# Side-chain swaps in a minibinder for an Impact domain protein

The starting design is a helical minibinder of 92 residues: GESFLKEYENLLKEGKIGENKAISYDLLRLVFMLLREPGEPDEPLDNFNKEVKAADSKEKLVKIIKKVLKEMGIEVSDEELYKVVDFIKKHQ

Its target is an Impact N-terminal domain-containing protein from Bacillota, possibly just one domain of it: MNYKTIKNDGIFEEEIKKSRFICQLKRVDTEEEGRQFIAQIKKEHYKATHSCSAMIIGEHAEIKRSSDDGEPSGTAGVPMLTVLEKQGLTNVVAVVTRYFGGIKLGAGGLIRAYSGSVANALKENWSS

All structures and binding effects described here are model predictions, not experimental findings.

The binder's helix 2 lays L30, M33 and L34 against target I111, with L30 also reaching P79 and T82. Binder loop residue I74 rests on target T82, V83 and K86. Binder D46 forms a salt bridge with target R112, which binder F48, V68 and M72 also touch, and binder E80 pairs with target K86. This design is the first running best.

## Round 1

Q: What happens with R29D in helix 2 and E37A in the following loop?

A: Predicted binding is much weaker. Binder R29 hydrogen-bonds to target S73 and binder E37 lies against target A107, whereas the variant cannot be placed reliably. Both side chains shorten and one reverses charge, so either swap could be responsible.

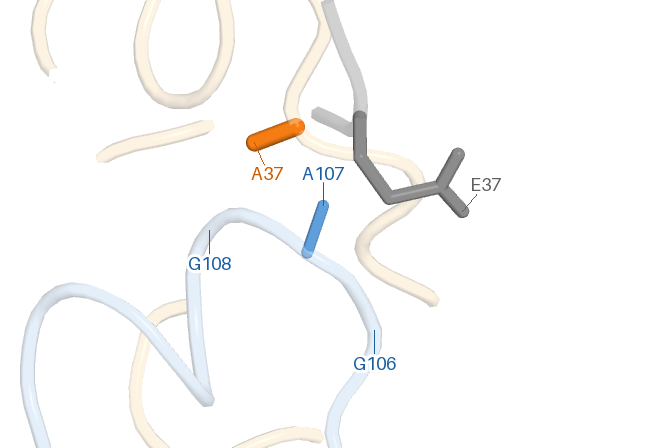
E37A overlaid near target G106, A107 and G108, with the old side chain gray, the new one orange and target residues blue. Each close-up shows one of several predicted models, with close polar atoms joined by dashes; only those that persist from model to model count as bonds in the text.

## Round 2

Q: How does L34E, in helix 2, fare?

A: It is predicted to bind far worse. The leucine meets target I111, and with glutamate the binding position becomes uncertain. Burying a charge against a hydrophobic side chain is probably costly.

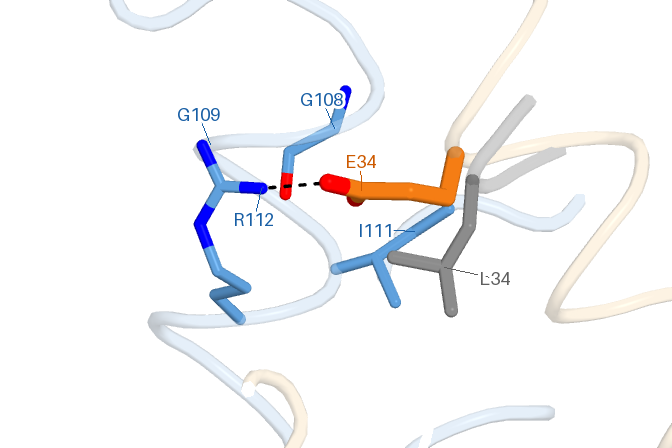
L34E beside target G108, G109, I111 and R112.

## Round 3

Q: What about L34P?

A: Predicted binding is much weaker, and no dependable arrangement emerges. Proline offers target I111 less reach than leucine and, lacking a backbone NH, may also distort helix 2.

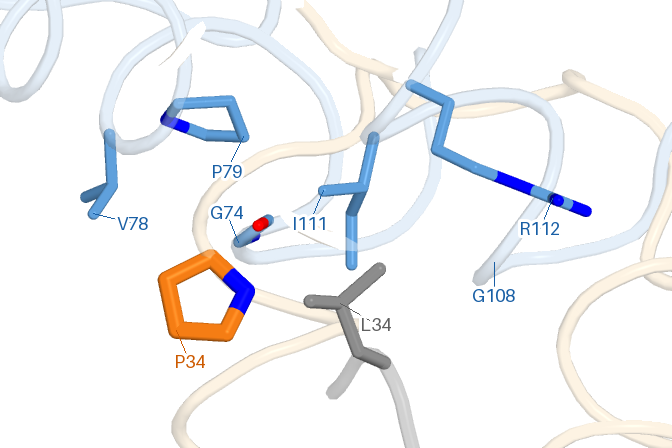
L34P overlaid near target P79, G108, I111 and R112.

## Round 4

Q: What follows from E40K in a loop and E80R in helix 5?

A: The pair is predicted to bind much worse. Binder E40 only grazes target L105 and G106, while binder E80 forms the salt bridge to target K86. The variant's placement is unclear. Added positive charge plausibly clashes with this lysine-bearing surface, though the two effects cannot be separated.

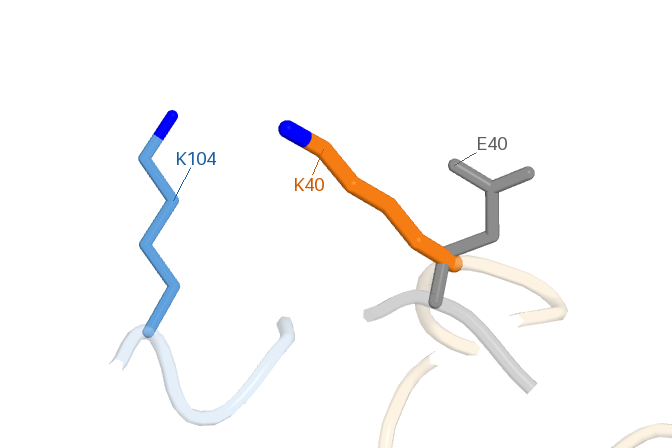
E40K with target K104.

## Round 5

Q: How does F48W, in helix 3, compare with the running best?

A: Its predicted binding is far weaker. Phenylalanine sits against target R112, but the tryptophan variant finds no convincing fit. The larger ring may crowd the interface or the binder's own core.

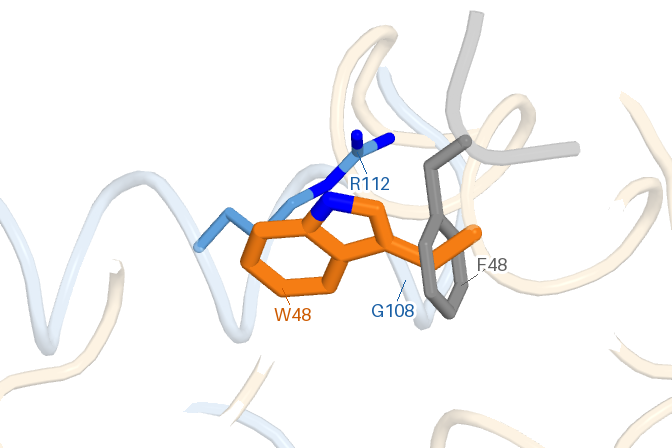
F48W overlaid near target G108 and R112.

## Round 6

Q: What does E2A do in helix 1?

A: Predicted binding is essentially unchanged, and the swap is not kept. Neither side chain makes lasting contact with the target, which likely explains the indifference. Elsewhere, binder R29 picks up target V78 and binder E43 leaves target K17.

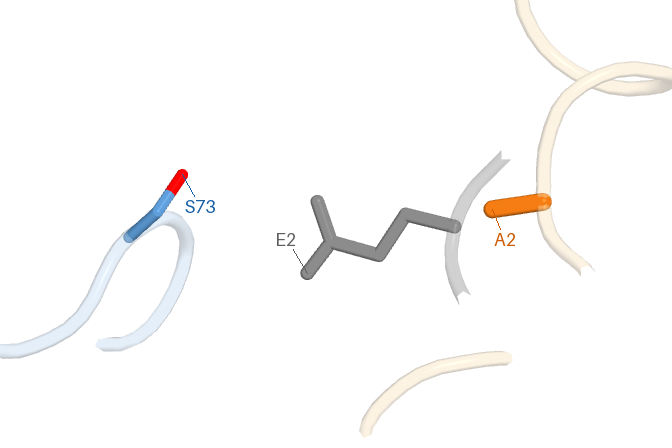
E2A with target S73.

## Round 7

Q: What comes of combining E2T with the loop swap I74L?

A: The variant is predicted to bind worse, and its position is uncertain. Binder E2 has no regular partner, whereas I74 fits against target T82, V83 and K86. Leucine's different branching is the likelier cause, although it is not tested alone.

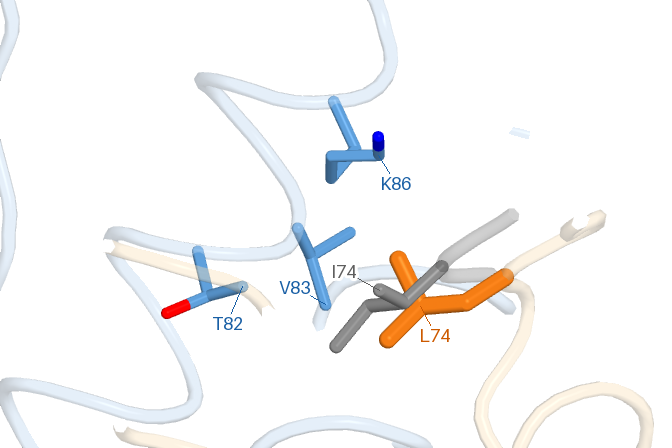
I74L beside target T82, V83 and K86.

## Round 8

Q: How do L34F and I74K fare together?

A: Predicted binding is much weaker, with no trustworthy placement. A bulky ring replaces the leucine at target I111, and a positive charge replaces the isoleucine beside target V83 and K86. Crowding, repulsion or both could be at work.

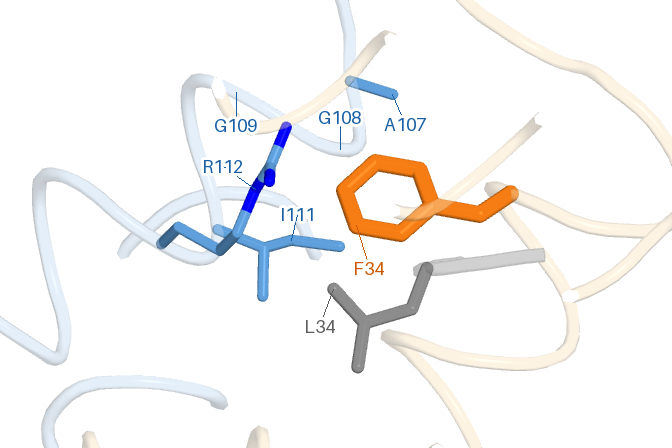
L34F overlaid near target G108, I111 and R112.

## Round 9

Q: What happens when R29G accompanies E40K?

A: This combination is predicted to bind worse and cannot be positioned with confidence. Glycine removes the side chain that bonds to target S73 and tends to loosen helices. Lysine reverses a charge near target L105 and G106. Neither swap is isolated.

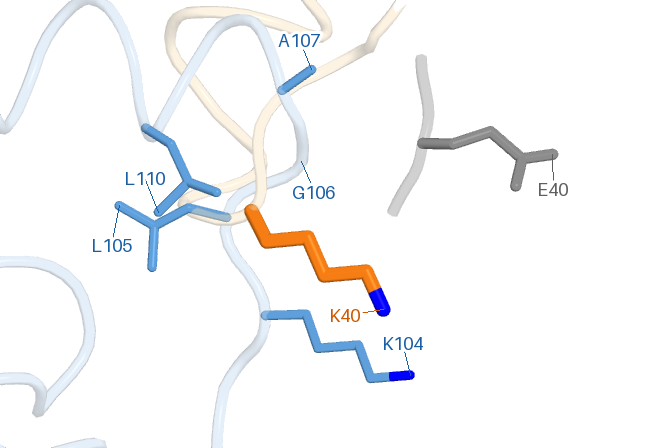
E40K overlaid near target K104, L105 and G106.

## Round 10

Q: What is the effect of L30R in helix 2?

A: Predicted binding becomes far weaker. Leucine nestles among target P79, T82 and I111, while the arginine variant has no well-defined docking. This largely nonpolar patch probably cannot accommodate a long, charged side chain.

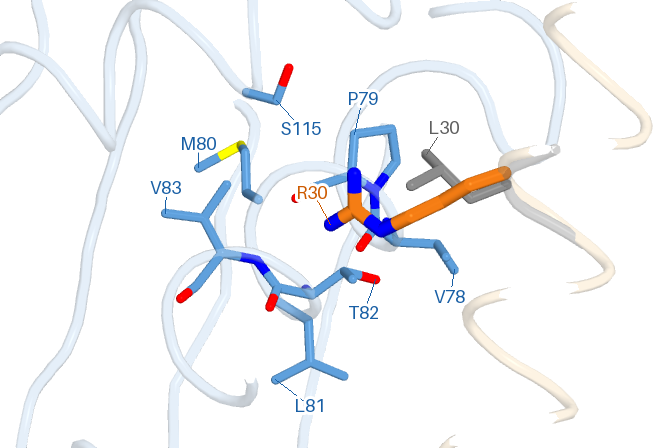
L30R overlaid near target V78, P79, T82 and V83.

## Round 11

Q: How does L34Q turn out?

A: It is predicted to bind much worse, and its placement is unreliable. Glutamine is neutral, so charge alone cannot explain this position's sensitivity. Together with the glutamate and proline results, this suggests that target I111 favors leucine's nonpolar shape here.

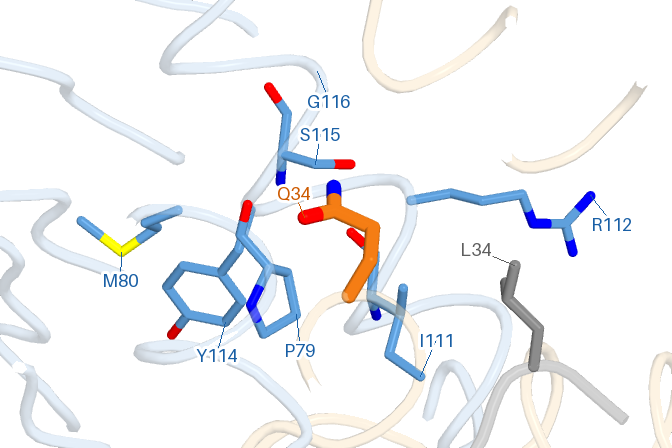
L34Q overlaid near target I111, R112 and S115.

## Round 12

Q: What does R36M, in helix 2, do?

A: Predicted binding stays about level, so the starting design remains the running best. Neither arginine nor methionine consistently touches the target, which is probably why losing this charge matters little.

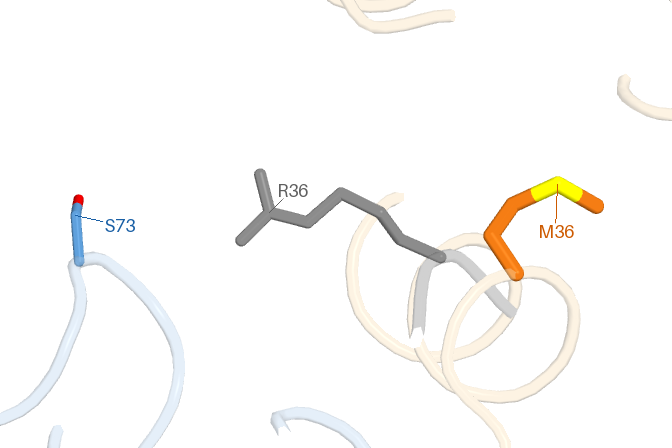
R36M with target S73.

## Round 13

Q: What results from D26R and L30F, both in helix 2?

A: Together they are predicted to bind far worse, with no clear docked position. Binder D26 lies near the like-charged target E85, so arginine might seem attractive. But both swaps add bulk, and phenylalanine may overfill the leucine's space among target P79, T82 and I111. Their separate effects are unknown.

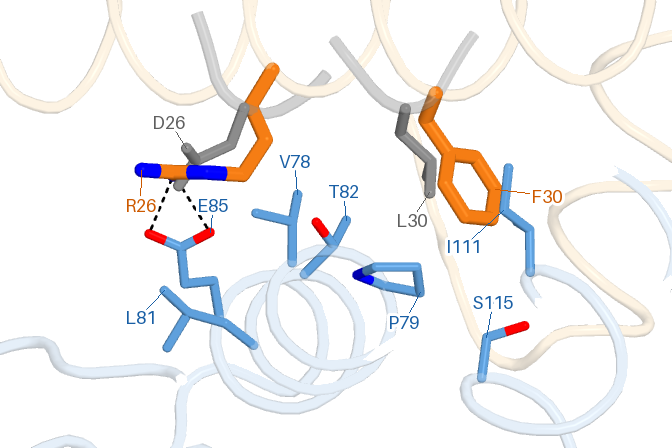
L30F and D26R among target P79, T82, E85 and I111.

## Round 14

Q: What about M33Q in helix 2 with the loop swap E75P?

A: Predicted binding is stronger, and this becomes the running best. Like methionine, Q33 touches target I111, but it also meets G74 and hydrogen-bonds to the backbone of S73. Binder P75 settles against target K86, which the glutamate only brushed. Binder M72 additionally reaches target I111, and binder G73 gains a backbone hydrogen bond to target Q87.

Glutamine may suit the border between nonpolar surface and exposed backbone, and proline may steady its loop. Neither can be credited alone.

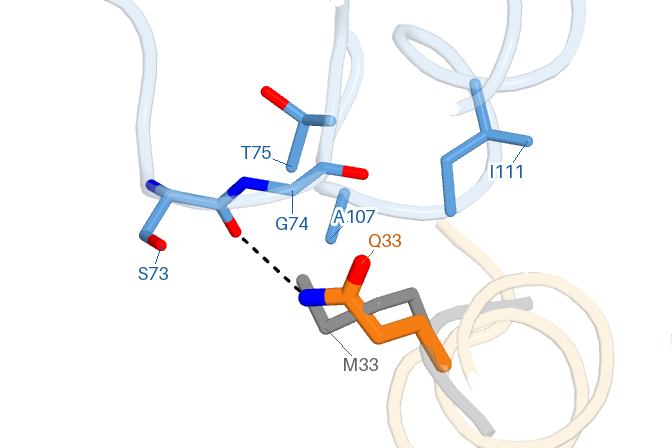
M33Q beside target S73, G74 and I111.

## Round 15

Q: With M33Q and E75P in place, what does the loop swap G73Q do?

A: The variant is predicted to bind much worse. Binder G73 bonds to target Q87 through its backbone, and glutamine leaves the complex poorly defined. Glycine permits backbone angles that other residues resist, and this loop may depend on them.

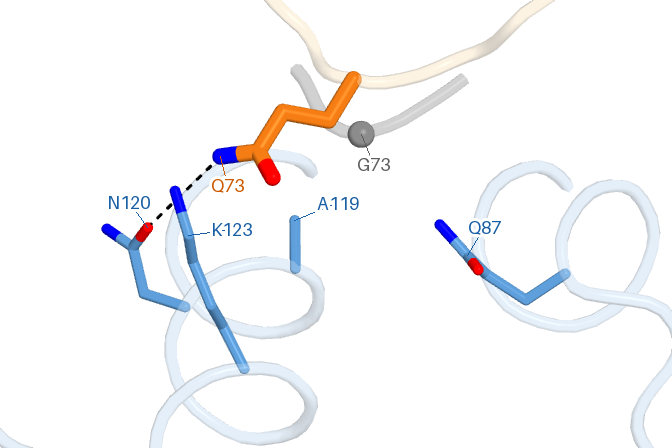
G73Q near target Q87, A119, N120 and K123.

## Round 16

Q: How does P44W, in helix 3, fare?

A: It is predicted to bind better and joins the running best. Proline has no persistent target contact, whereas tryptophan lies against target R112. A broad aromatic ring suits arginine's long chain and flat, charged tip, which may explain the gain.

Binder S24 also gains a hydrogen bond to target E85, and binder L27 meets target K86. Meanwhile, binder L45 and V68 leave target R112, and binder E43 leaves target K17.

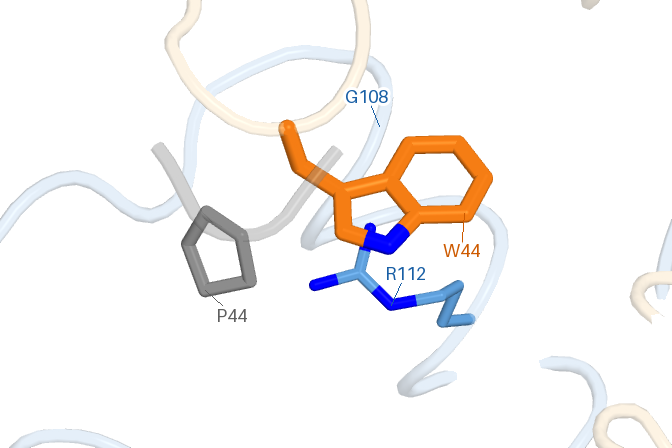
P44W overlaid near target G108 and R112.

## Round 17

Q: What happens with D26F?

A: Predicted binding is far weaker, and the docking is uncertain. In the running best, the aspartate touches target L81 and sits near E85. Phenylalanine removes the like-charge pairing but, as with the earlier arginine, may be too large for the space.

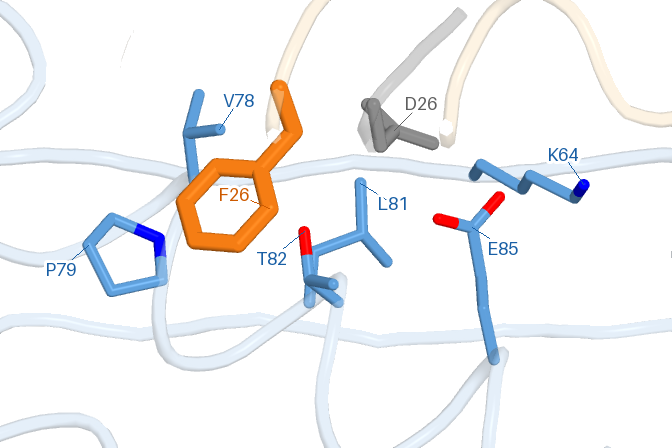
D26F near target V78, L81, T82 and E85.

## Round 18

Q: What is the effect of L27N in helix 2?

A: The design is predicted to bind much worse. Leucine leans on target K86, while the asparagine variant lacks a credible placement. Shorter and polar, asparagine may be a poor partner for lysine's hydrocarbon stem and may weaken the helix.

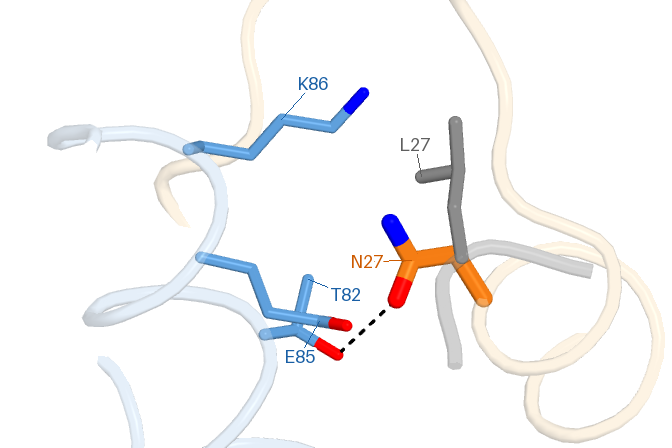
L27N beside target T82, E85 and K86.

## Round 19

Q: What does L45T do in helix 3?

A: Predicted binding is stronger, making this the running best. Leucine contacts target A107 and G108, whereas threonine merely skims R112. Binder L34 now meets target R112, binder P38 hydrogen-bonds to it through the backbone, and binder E40 reaches target K104. The contacts from binder S24 to target E85 and binder L27 to target K86 disappear.

Threonine's own contact does not explain the gain. Its smaller size may let the neighboring loop settle closer.

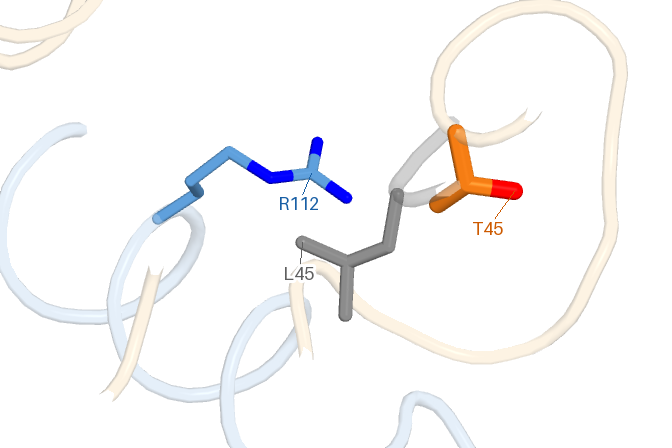
L45T overlaid near target R112.

## The resulting design

The best design overall carries M33Q, E75P, P44W and L45T: GESFLKEYENLLKEGKIGENKAISYDLLRLVFQLLREPGEPDEWTDNFNKEVKAADSKEKLVKIIKKVLKEMGIPVSDEELYKVVDFIKKHQ

It is predicted to bind far better than the start, and its interface is modelled with confidence.

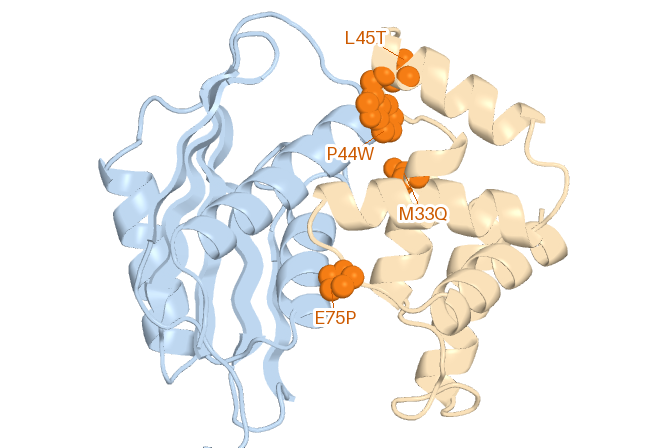
The final complex, with the target pale blue, the binder pale orange and side chains that differ from the start as orange spheres.

## What this target wants from a binder

The predictions favor aliphatic side chains against the target's helices: binder L30 at T82 and I111, L34 at R112, I74 at T82, V83 and K86, and M72 at I111, R112 and S115. They also favor an aromatic W44 against target R112, with the smaller threonine next door at 45.

Binder Q33 at target I111 and P75 at target K86 are favored as a pair, although Q33's hydrogen bond is absent from the final model. The binder's backbone supplies hydrogen bonds from E37, P38, E40 and G73 to target G108, R112, L105 and Q87, respectively. Acidic binder residues meet the target's lysines, with D42 pairing with K17 and E80 with K86.

The predictions argue against charged or polar replacements for binder leucines 27, 30 and 34, proline at 34, larger rings at 26 or 48, and glutamine in place of G73. Charge reversals at 29, 40 and 80 look unfavorable too, though they appear only in combinations. Swaps to E2A and R36M, away from the contact surface, offer no predicted gain.